The target is small ribosomal subunit protein uS19 from unclassified Mycoplasmatales.

Target sequence: MSRSLKKELFINPKLKKKIDEYNKKIAELLKQGDEQKEIDKIYSNPIKVWSRSSTIYPEMIGFTIEIHKGKGFTKRQITQNMVGHKLGVFSPTRKTGKKGKAGTH

Starting nanobody, numbered sequentially along the chain: QVQLQESGGGLVEAGGSLRLSCLGSGLEYGFLAMGWFRQAPGKEREFVASISRSGSSTNYADSVKGRFTISRDNAKNTVYLQMSSLKPEDTAVYYCAGISPSEGRVWGQGTQVTVSS

Computed backbone of the complex, before any changes:
């Protein structure tokens, strides 16, 4: 799928729904201003994602995502420069293996 | 320290245009959402416009739809309000607001916009 020239990129539907939910809450909190507890929940609860093939899209910027890597997760805050890449790129599965090969350091 | 600082206010004739800017600081990855409010003399502060973190979702008060455009540049941690077809009723102090993960809604100091007839 990542090799496809399709107009739409893959994103796990559960991840997209969670991101959309949080962004709607944040927009409402901006207007009303009374939901600090809800801000704390959103910020303090990283979204765990097993779907390493999901593409990072703009609405994800600023959220903290825990990306599965076989044994555990890599925690990353999404930045603008990460948009368009797959989540798995930022959670290497091996130090010396094929993917995420950091032999150059 | 989390802060917002507005700029770009001033005096403009009715029918004119003005662009407000709001620079955020003190957050490593910026504000979750940002927006603009305004307060005219003797009136309560009212919502003007908001924009999501990515810039993909915007909301406007009915009174400014079609005349004002909110946008943001996350690389500069800045939100903008492009105001067009300004009316004397748009005269107010304009406040920038943002949602901070640690402090909730944060306000700027405000910038005066005065629209003369």
């Amino acid at each position: 799928m990542s090799r496809s020239l399709k107009k739409e990129l893959f994103i796990n539907p559960k991840l997209k729904k969670k991101i959309d939910e949080y962004n709607k809450k944040i927009a409402e909190l901006l207007k009303q201003g009374d939901e600090q507890k809800e801000i704390d929940k959103i910020y303090s609860n990283p979204i765990k994602v097993w779907s390493r093939s999901s593409t990072i899209y703009p609405e994800m910027i600023g959220f903290t995502i825990e990306i599965h890597k076989g044994k555990g997760f890599t925690k990353r805050q999404i930045t603008q420069n990460m948009v368009g890449h797959k989540l798995g790129v930022f959670s290497p599965t091996r130090k010396t293996g094929k993917k995420g090969k950091a032999g150059t350091h | 320290q989390v802060q917002l600082q507005e700029s770009g206010g001033g005096l403009v004739e009715a029918g004119g245009s003005l662009r407000l800017s709001c620079l955020g600081s003190g957050l490593e990855y910026g504000f979750l959402a940002m927006g603009w409010f305004r307060q005219a003399p003797g009136k309560e502060r009212e919502f003007v416009a908001s924009i999501s973190r990515s810039g993909s979702s915007t909301n406007y008060a009915d009174s400014v739809k079609g005349r004002f455009t909110i946008s943001r540049d996350n690389a500069k941690n800045t939100v903008y309000l492009q105001m067009s077809s300004l009316k004397p009723e748009d005269t107010a102090v304009y406040y920038c607001a943002g949602i901070s993960p640690s402090e909730g809604r944060v306000w700027g100091q405000g910038t005066q916009v005065t629209v003369s007839s």

The structures and effects described here are a model's predictions, and none has been measured.

Hypothetically, would S102E make this binder worse at binding the target or better? Neither, by prediction. The binder's S102, in CDR3, has no lasting contact, and the longer glutamate only grazes the target's Q36. It seems to find little to hold there, and the starting design stays.

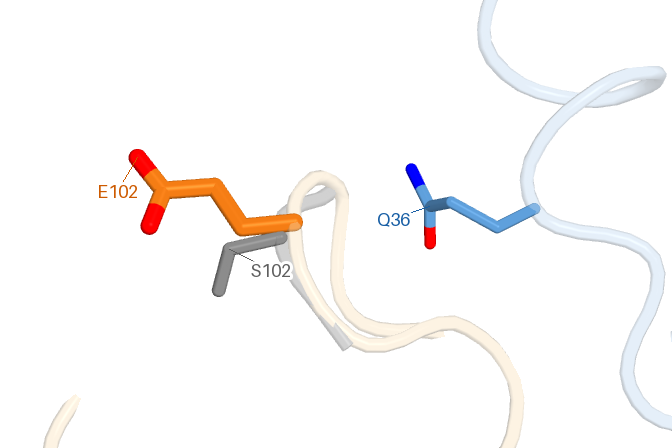
S102E near the target's Q36, with the old binder overlaid on the new pose; old side chains are gray, new ones orange and target residues blue. Each close-up shows one of several predicted models, with close polar atoms joined by dashes; the text counts only contacts that most of the models share.

Does S54A strengthen how the binder holds onto the target? No, predicted binding stays roughly where it is. In CDR2, serine rests against the target's E59, whereas alanine rests against the neighbouring P58. Trading one small contact for another suggests that the hydroxyl contributes little. The edit is dropped.

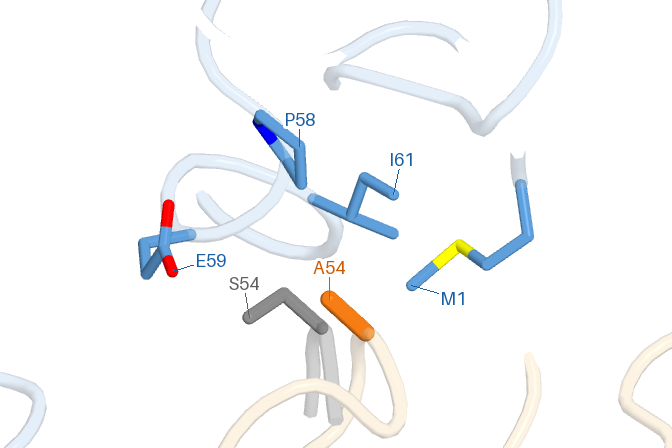
S54A with the target's P58, E59 and I61.

Does the Y29F+R53S+R105L variant weaken or strengthen the association with the target? It is predicted to weaken it. In the starting binder, Y29 in CDR1 lies against the target's Q77 and T79, R53 in CDR2 meets I61, and R105 in CDR3 touches L30 and G33 while hydrogen bonding to the L30 backbone. The model cannot place the mutant reliably, so there are no new contacts to compare and no single edit can be blamed. None is kept.

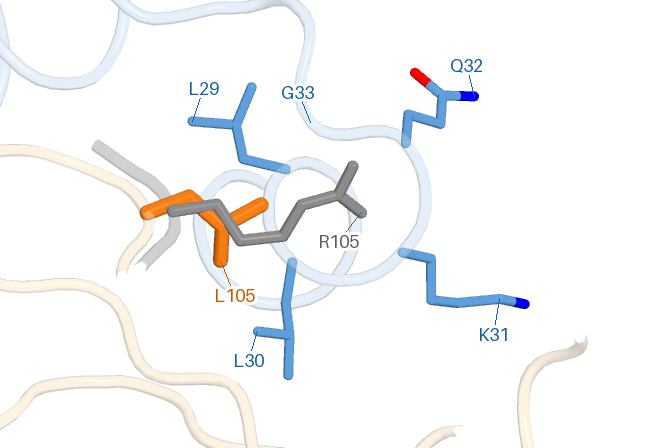
R105L overlaid on the earlier design's pose, beside target residues L29 to G33.

True or false: L32T+R53Y+R105L would boost the binder's affinity for the target. True, predicted affinity goes up, and the pose shifts. In CDR1, L32 gives up its contact with the target's I26, and the threonine hydrogen bonds to the target's Y43. Y53 keeps the arginine's contact with I61, adds P58 and hydrogen bonds to Q80 on the target. L105 loses the target's L30 but stays against G33 and makes a backbone hydrogen bond with Q36.

The binder's E103 also gains a backbone hydrogen bond with Q36, and its I99 reaches Y43. The gain belongs to the edits as a group, although R105L, shared with the previous mutant, is evidently tolerable in this company. This becomes the best design so far.

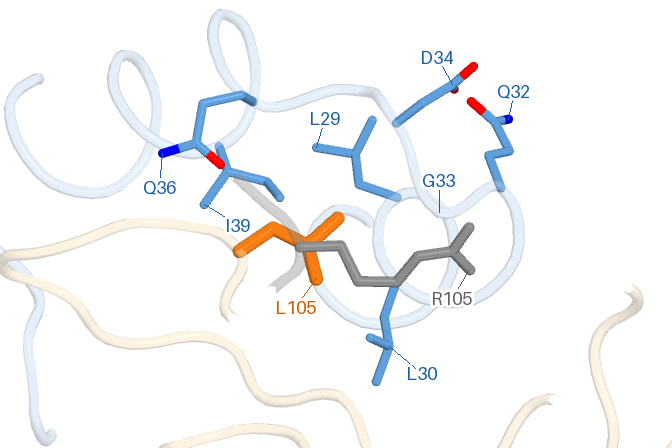
R105L with nearby target residues, including L30, G33, Q36 and I39.

Does Y29F+S100N favour binding or disfavour it? The model favours it. The binder's Y29 touches the target's Q77 and T79 and hydrogen bonds to Q77. Phenylalanine forfeits that bond but extends its contacts to I61, G62 and I78, probably because a ring without a hydroxyl settles more easily against these nonpolar residues. Next door, the binder's E28 now meets the target's T79 and forms a backbone-to-backbone hydrogen bond with Q80.

Position 100 in CDR3 has no stable contact before or after, so Y29F is the likelier cause, though it is not tested alone. Both edits are carried forward.

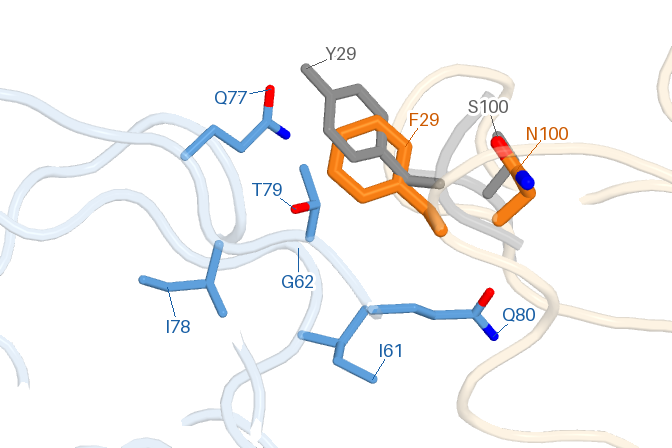
Y29F+S100N with the target's I61, G62 and Q77 to Q80.

Predict the outcome of Y53L on complex formation with the target. Complex formation is predicted to be favoured. By now the binder's Y53 touches only the target's P58, and leucine does the same. A compact aliphatic side chain is a reasonable partner for a proline ring, but the unchanged contacts do not explain the gain. L53 joins the best design so far.

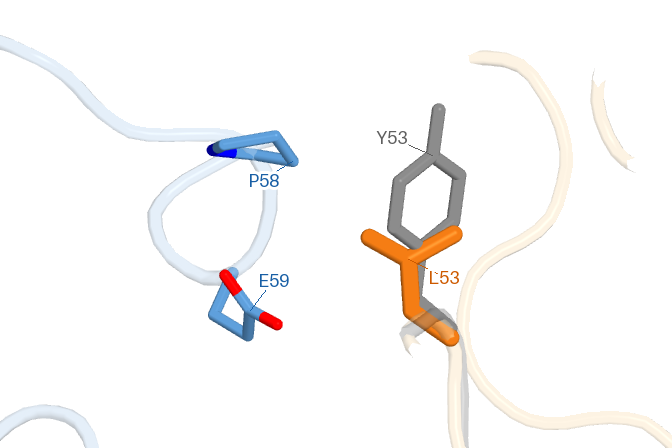
Y53L beside the target's P58 and E59.

Hypothetically, would T32L make this binder worse at binding the target or better? Much worse, the model predicts. Leucine touches the target's Y43 and I61 but cannot make threonine's hydrogen bond to Y43. The binder's F29 also loses I61, and its L105 loses the bond with Q36. In this pose, position 32 appears to need a small polar group, with extra bulk disturbing other contacts. T32 stays.

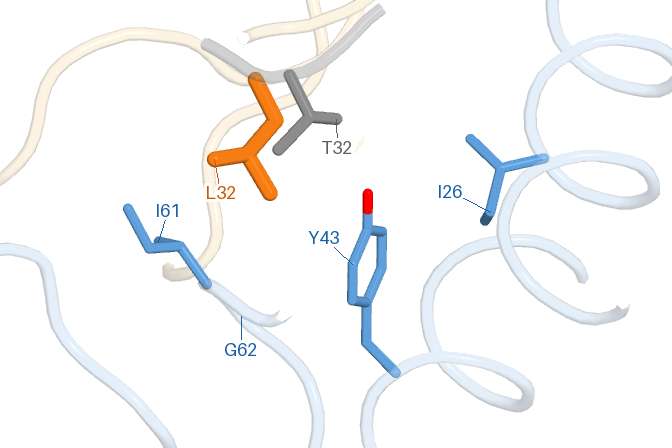
T32L among the target's I26, Y43, I61 and G62.

Does S54T+T58I+E103R strengthen how the binder holds onto the target? No, computed binding is about the same. The binder's S54 only brushes the target's E59, while threonine sits against it and hydrogen bonds to it. Position 58 in CDR2 stays out of regular contact, and R103 keeps the backbone bond with the target's Q36. The added hydrogen bond brings no net benefit, perhaps because water serves E59 equally well. The edits are set aside.

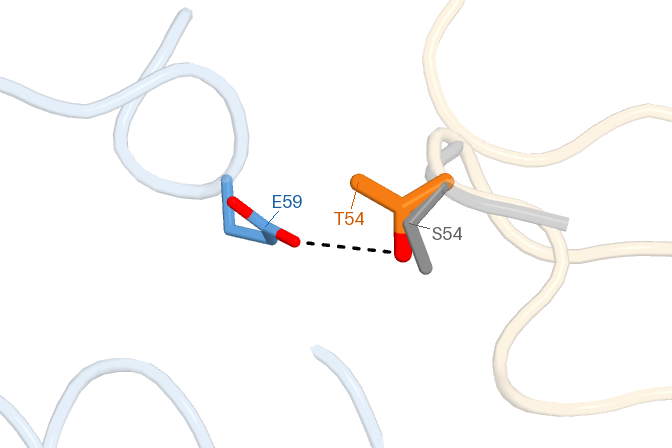
S54T beside the target's E59.

Does the S54T+S57I+T58I variant weaken or strengthen the association with the target? It is expected to do neither. T54 again bonds to the target's E59, and the binder's position 58 again finds no partner. In CDR2, replacing the unengaged S57 with isoleucine adds contacts with N23, K24 and A27 of the target. That patch is largely polar, so covering it with a hydrophobic group may earn little. The best design so far is unchanged.

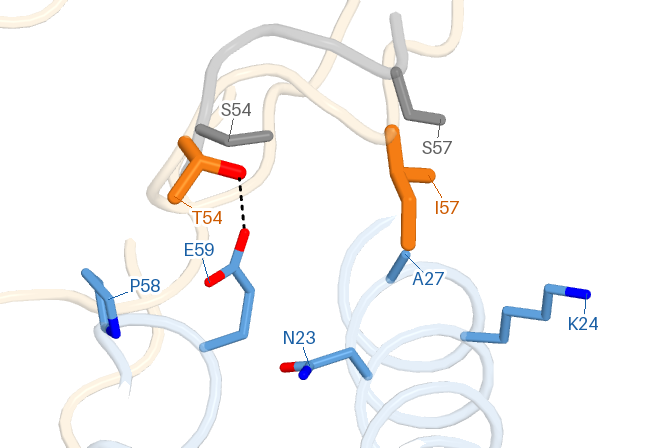
S57I+S54T with the target's N23, K24, A27, P58 and E59.

True or false: F29Y+I99K would boost the binder's affinity for the target. False; predicted affinity falls sharply, and no trustworthy pose emerges. F29Y restores a hydroxyl to the ring lying against the target's I61, G62 and Q77 to T79. I99K puts a charge where the CDR3 isoleucine nestles among I26, L30, I39 and Y43 on the target's helices. Earlier designs accommodate Y29, so burying a lysine is the stronger suspect, but the edits are not separated. Both are discarded.

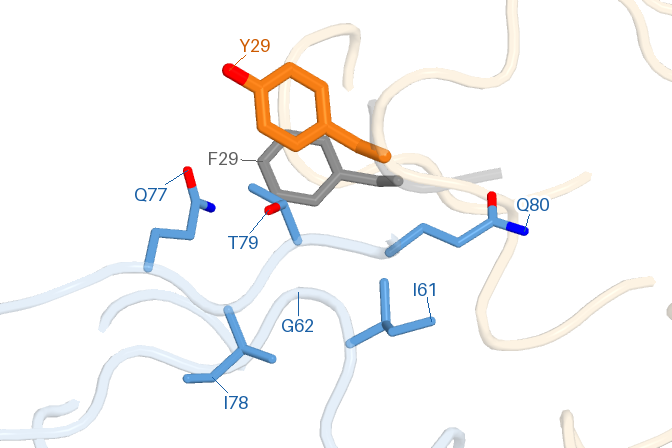
F29Y with the target's I61, G62 and Q77 to Q80.

Does E28F favour binding or disfavour it? The prediction disfavours it. The binder's E28, in CDR1, lies against the target's T79 and pairs its backbone with that of Q80, and phenylalanine keeps neither contact. A backbone bond needs no particular side chain, so its loss suggests that the residue here influences how the loop sits. E28 is retained.

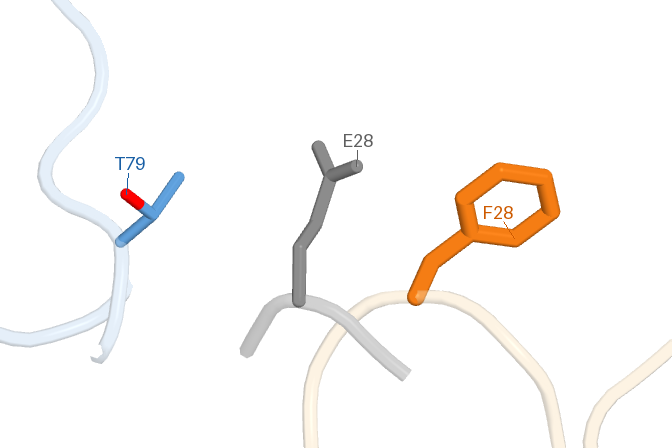
E28F near the target's T79.

Predict the outcome of E28T+E103D on complex formation with the target. Complex formation is predicted to be strongly disfavoured. Like phenylalanine, threonine at the binder's position 28 loses the target's T79 and Q80. Aspartate at 103 preserves the charge, yet only skims the target's Q36 and lacks the backbone bond. Contacts are lost in both CDR1 and CDR3, so either edit or both may be responsible. Neither is kept.

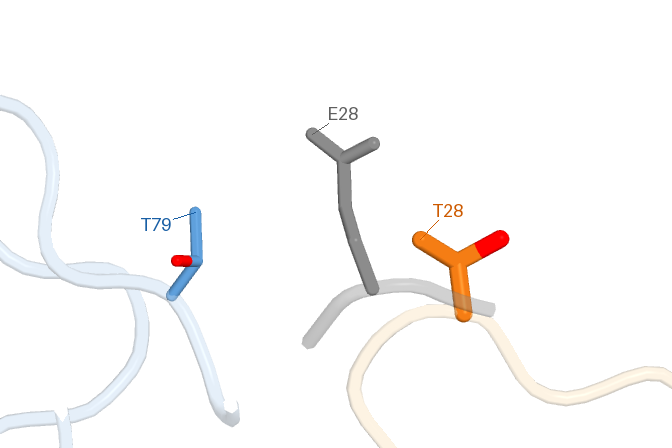
E28T near the target's T79.

Hypothetically, would E103R on its own make this binder worse at binding the target or better? Neither, according to the model. Arginine keeps the backbone hydrogen bond with the target's Q36 despite reversing the charge. Together with the aspartate mutant, this suggests that backbone placement matters more than charge here, and that long side chains may preserve it better. E103 stays.

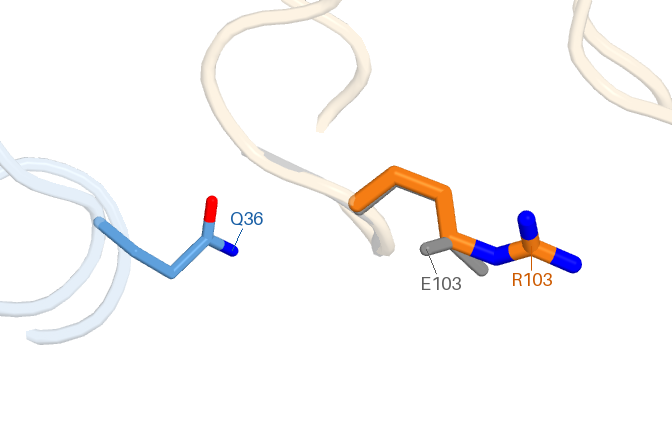
E103R beside the target's Q36.

Does E28T+S54T+S57I strengthen how the binder holds onto the target? No, binding is predicted to get weaker. T54 makes its usual bond to the target's E59, and I57 just reaches A27. However, T28 again lacks the target contacts at T79 and Q80, and the binder's F29 slips off G62. The two CDR2 edits appeared earlier in a neutral mutant, which points to E28T as the likely cost. The mutant is dropped.

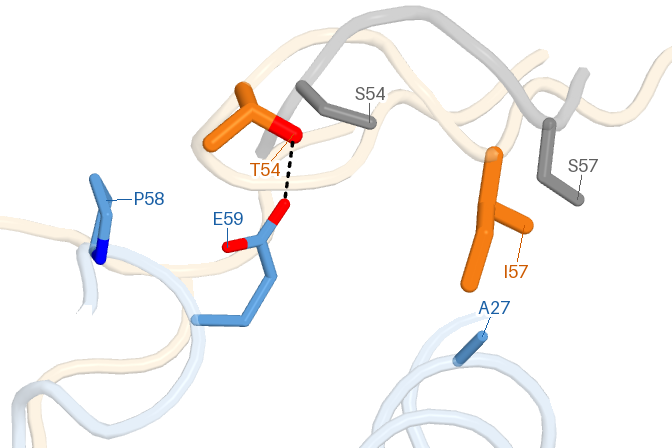
S54T+S57I with the target's A27, P58 and E59.

Does the S54K+I99Y variant weaken or strengthen the association with the target? It weakens it greatly in the model. K54 touches the target's P58 and E59, more than the serine does. Y99 keeps the target's I39 and Y43 and gains a hydrogen bond to D40, but abandons I26 and L30. The binder's E28 also loses its contacts, and its F29 loses I61.

Other edits at position 54 appear harmless, so the likelier explanation is that tyrosine fits poorly in the hydrophobic site that isoleucine fills, though lysine cannot be cleared. Neither edit is adopted.

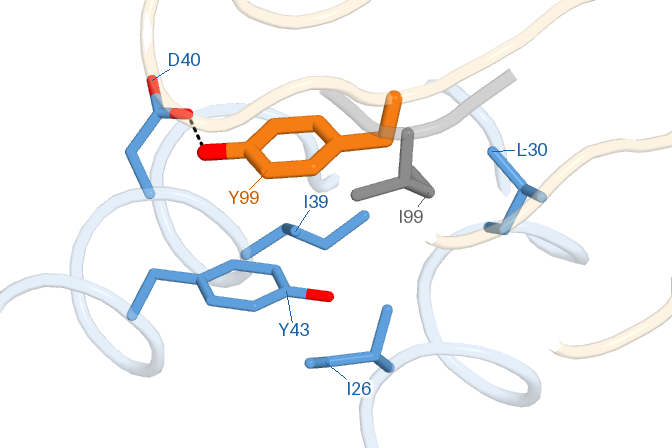
I99Y among the target's I26, L30, I39, D40 and Y43.

True or false: E28Q+F29L would boost the binder's affinity for the target. False; computed affinity goes down. Glutamine is nearly the shape of glutamate, yet it too loses the target's T79 and Q80. Leucine retains only T79 from the broad patch that phenylalanine covers. The glutamate's charge, the ring's flat surface or both may help seat CDR1, so E28 and F29 remain.

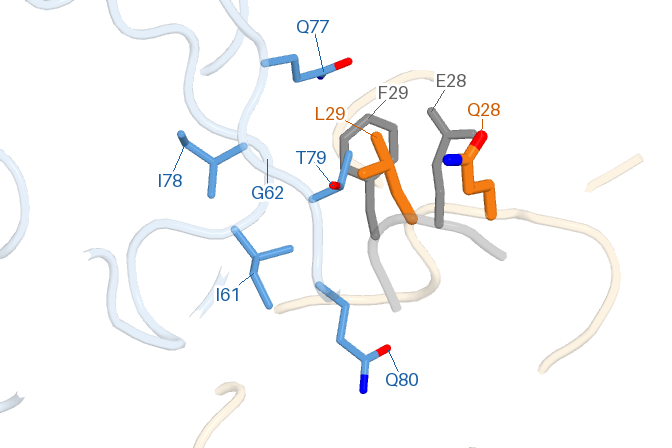
F29L+E28Q with the target's I61, G62 and Q77 to Q80.

Does P101H favour binding or disfavour it? It is predicted to disfavour it heavily. In CDR3, histidine touches the target's Y43 and G62 just as proline does. The losses show up in CDR1, where E28 lets go of the target's T79 and Q80, and F29 comes off G62. Proline's compact, rigid ring probably lets both loops fit against the target together. P101 is kept.

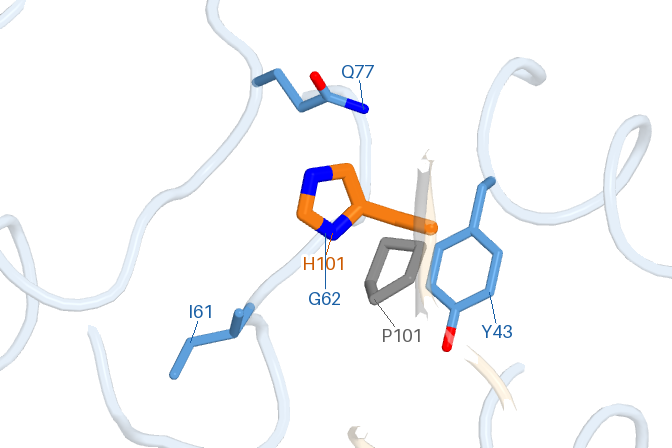
P101H with the target's Y43, I61, G62 and Q77.

The best design overall carries Y29F+L32T+R53L+S100N+R105L. It is predicted to bind far better than the starting nanobody, with a confidently modelled interface.

Final sequence: QVQLQESGGGLVEAGGSLRLSCLGSGLEFGFTAMGWFRQAPGKEREFVASISLSGSSTNYADSVKGRFTISRDNAKNTVYLQMSSLKPEDTAVYYCAGINPSEGLVWGQGTQVTVSS

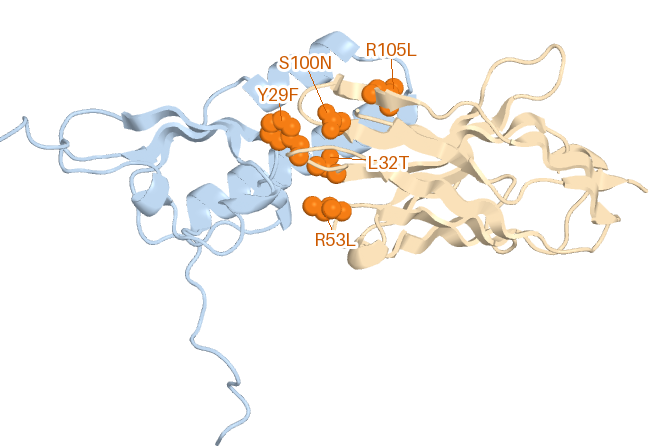
The final complex, with the target pale blue, the binder pale orange and side chains that differ from the start as orange spheres.

For this target, the predictions favour two well-fitted nonpolar anchors. One is a branched aliphatic residue, the binder's I99, set among the target's I26, L30, I39 and Y43. The other is a plain aromatic ring, the binder's F29, across the target's I61, G62 and Q77 to T79. The target's Y43 is best met by a small hydrogen bonding side chain at position 32 and a proline at 101, and its P58 by a leucine at 53.

Backbone hydrogen bonds support these anchors, from the binder's E28 and G30 to the target's Q80, and from its E103 and L105 to Q36. Position 28 does best as glutamate, while 103 accepts glutamate or arginine. The framework residues F37, F47 and W107 together cover the target's L30, K31 and G33, though no mutant tests them.

The predictions argue against larger side chains at binder positions 32 and 101, against replacing E28, and, less certainly, against a charged or bulky residue at 99, a leucine at 29 or an aspartate at 103. The edits tried at 54, 57, 58 and 102 offer no predicted gain, even when they add contacts.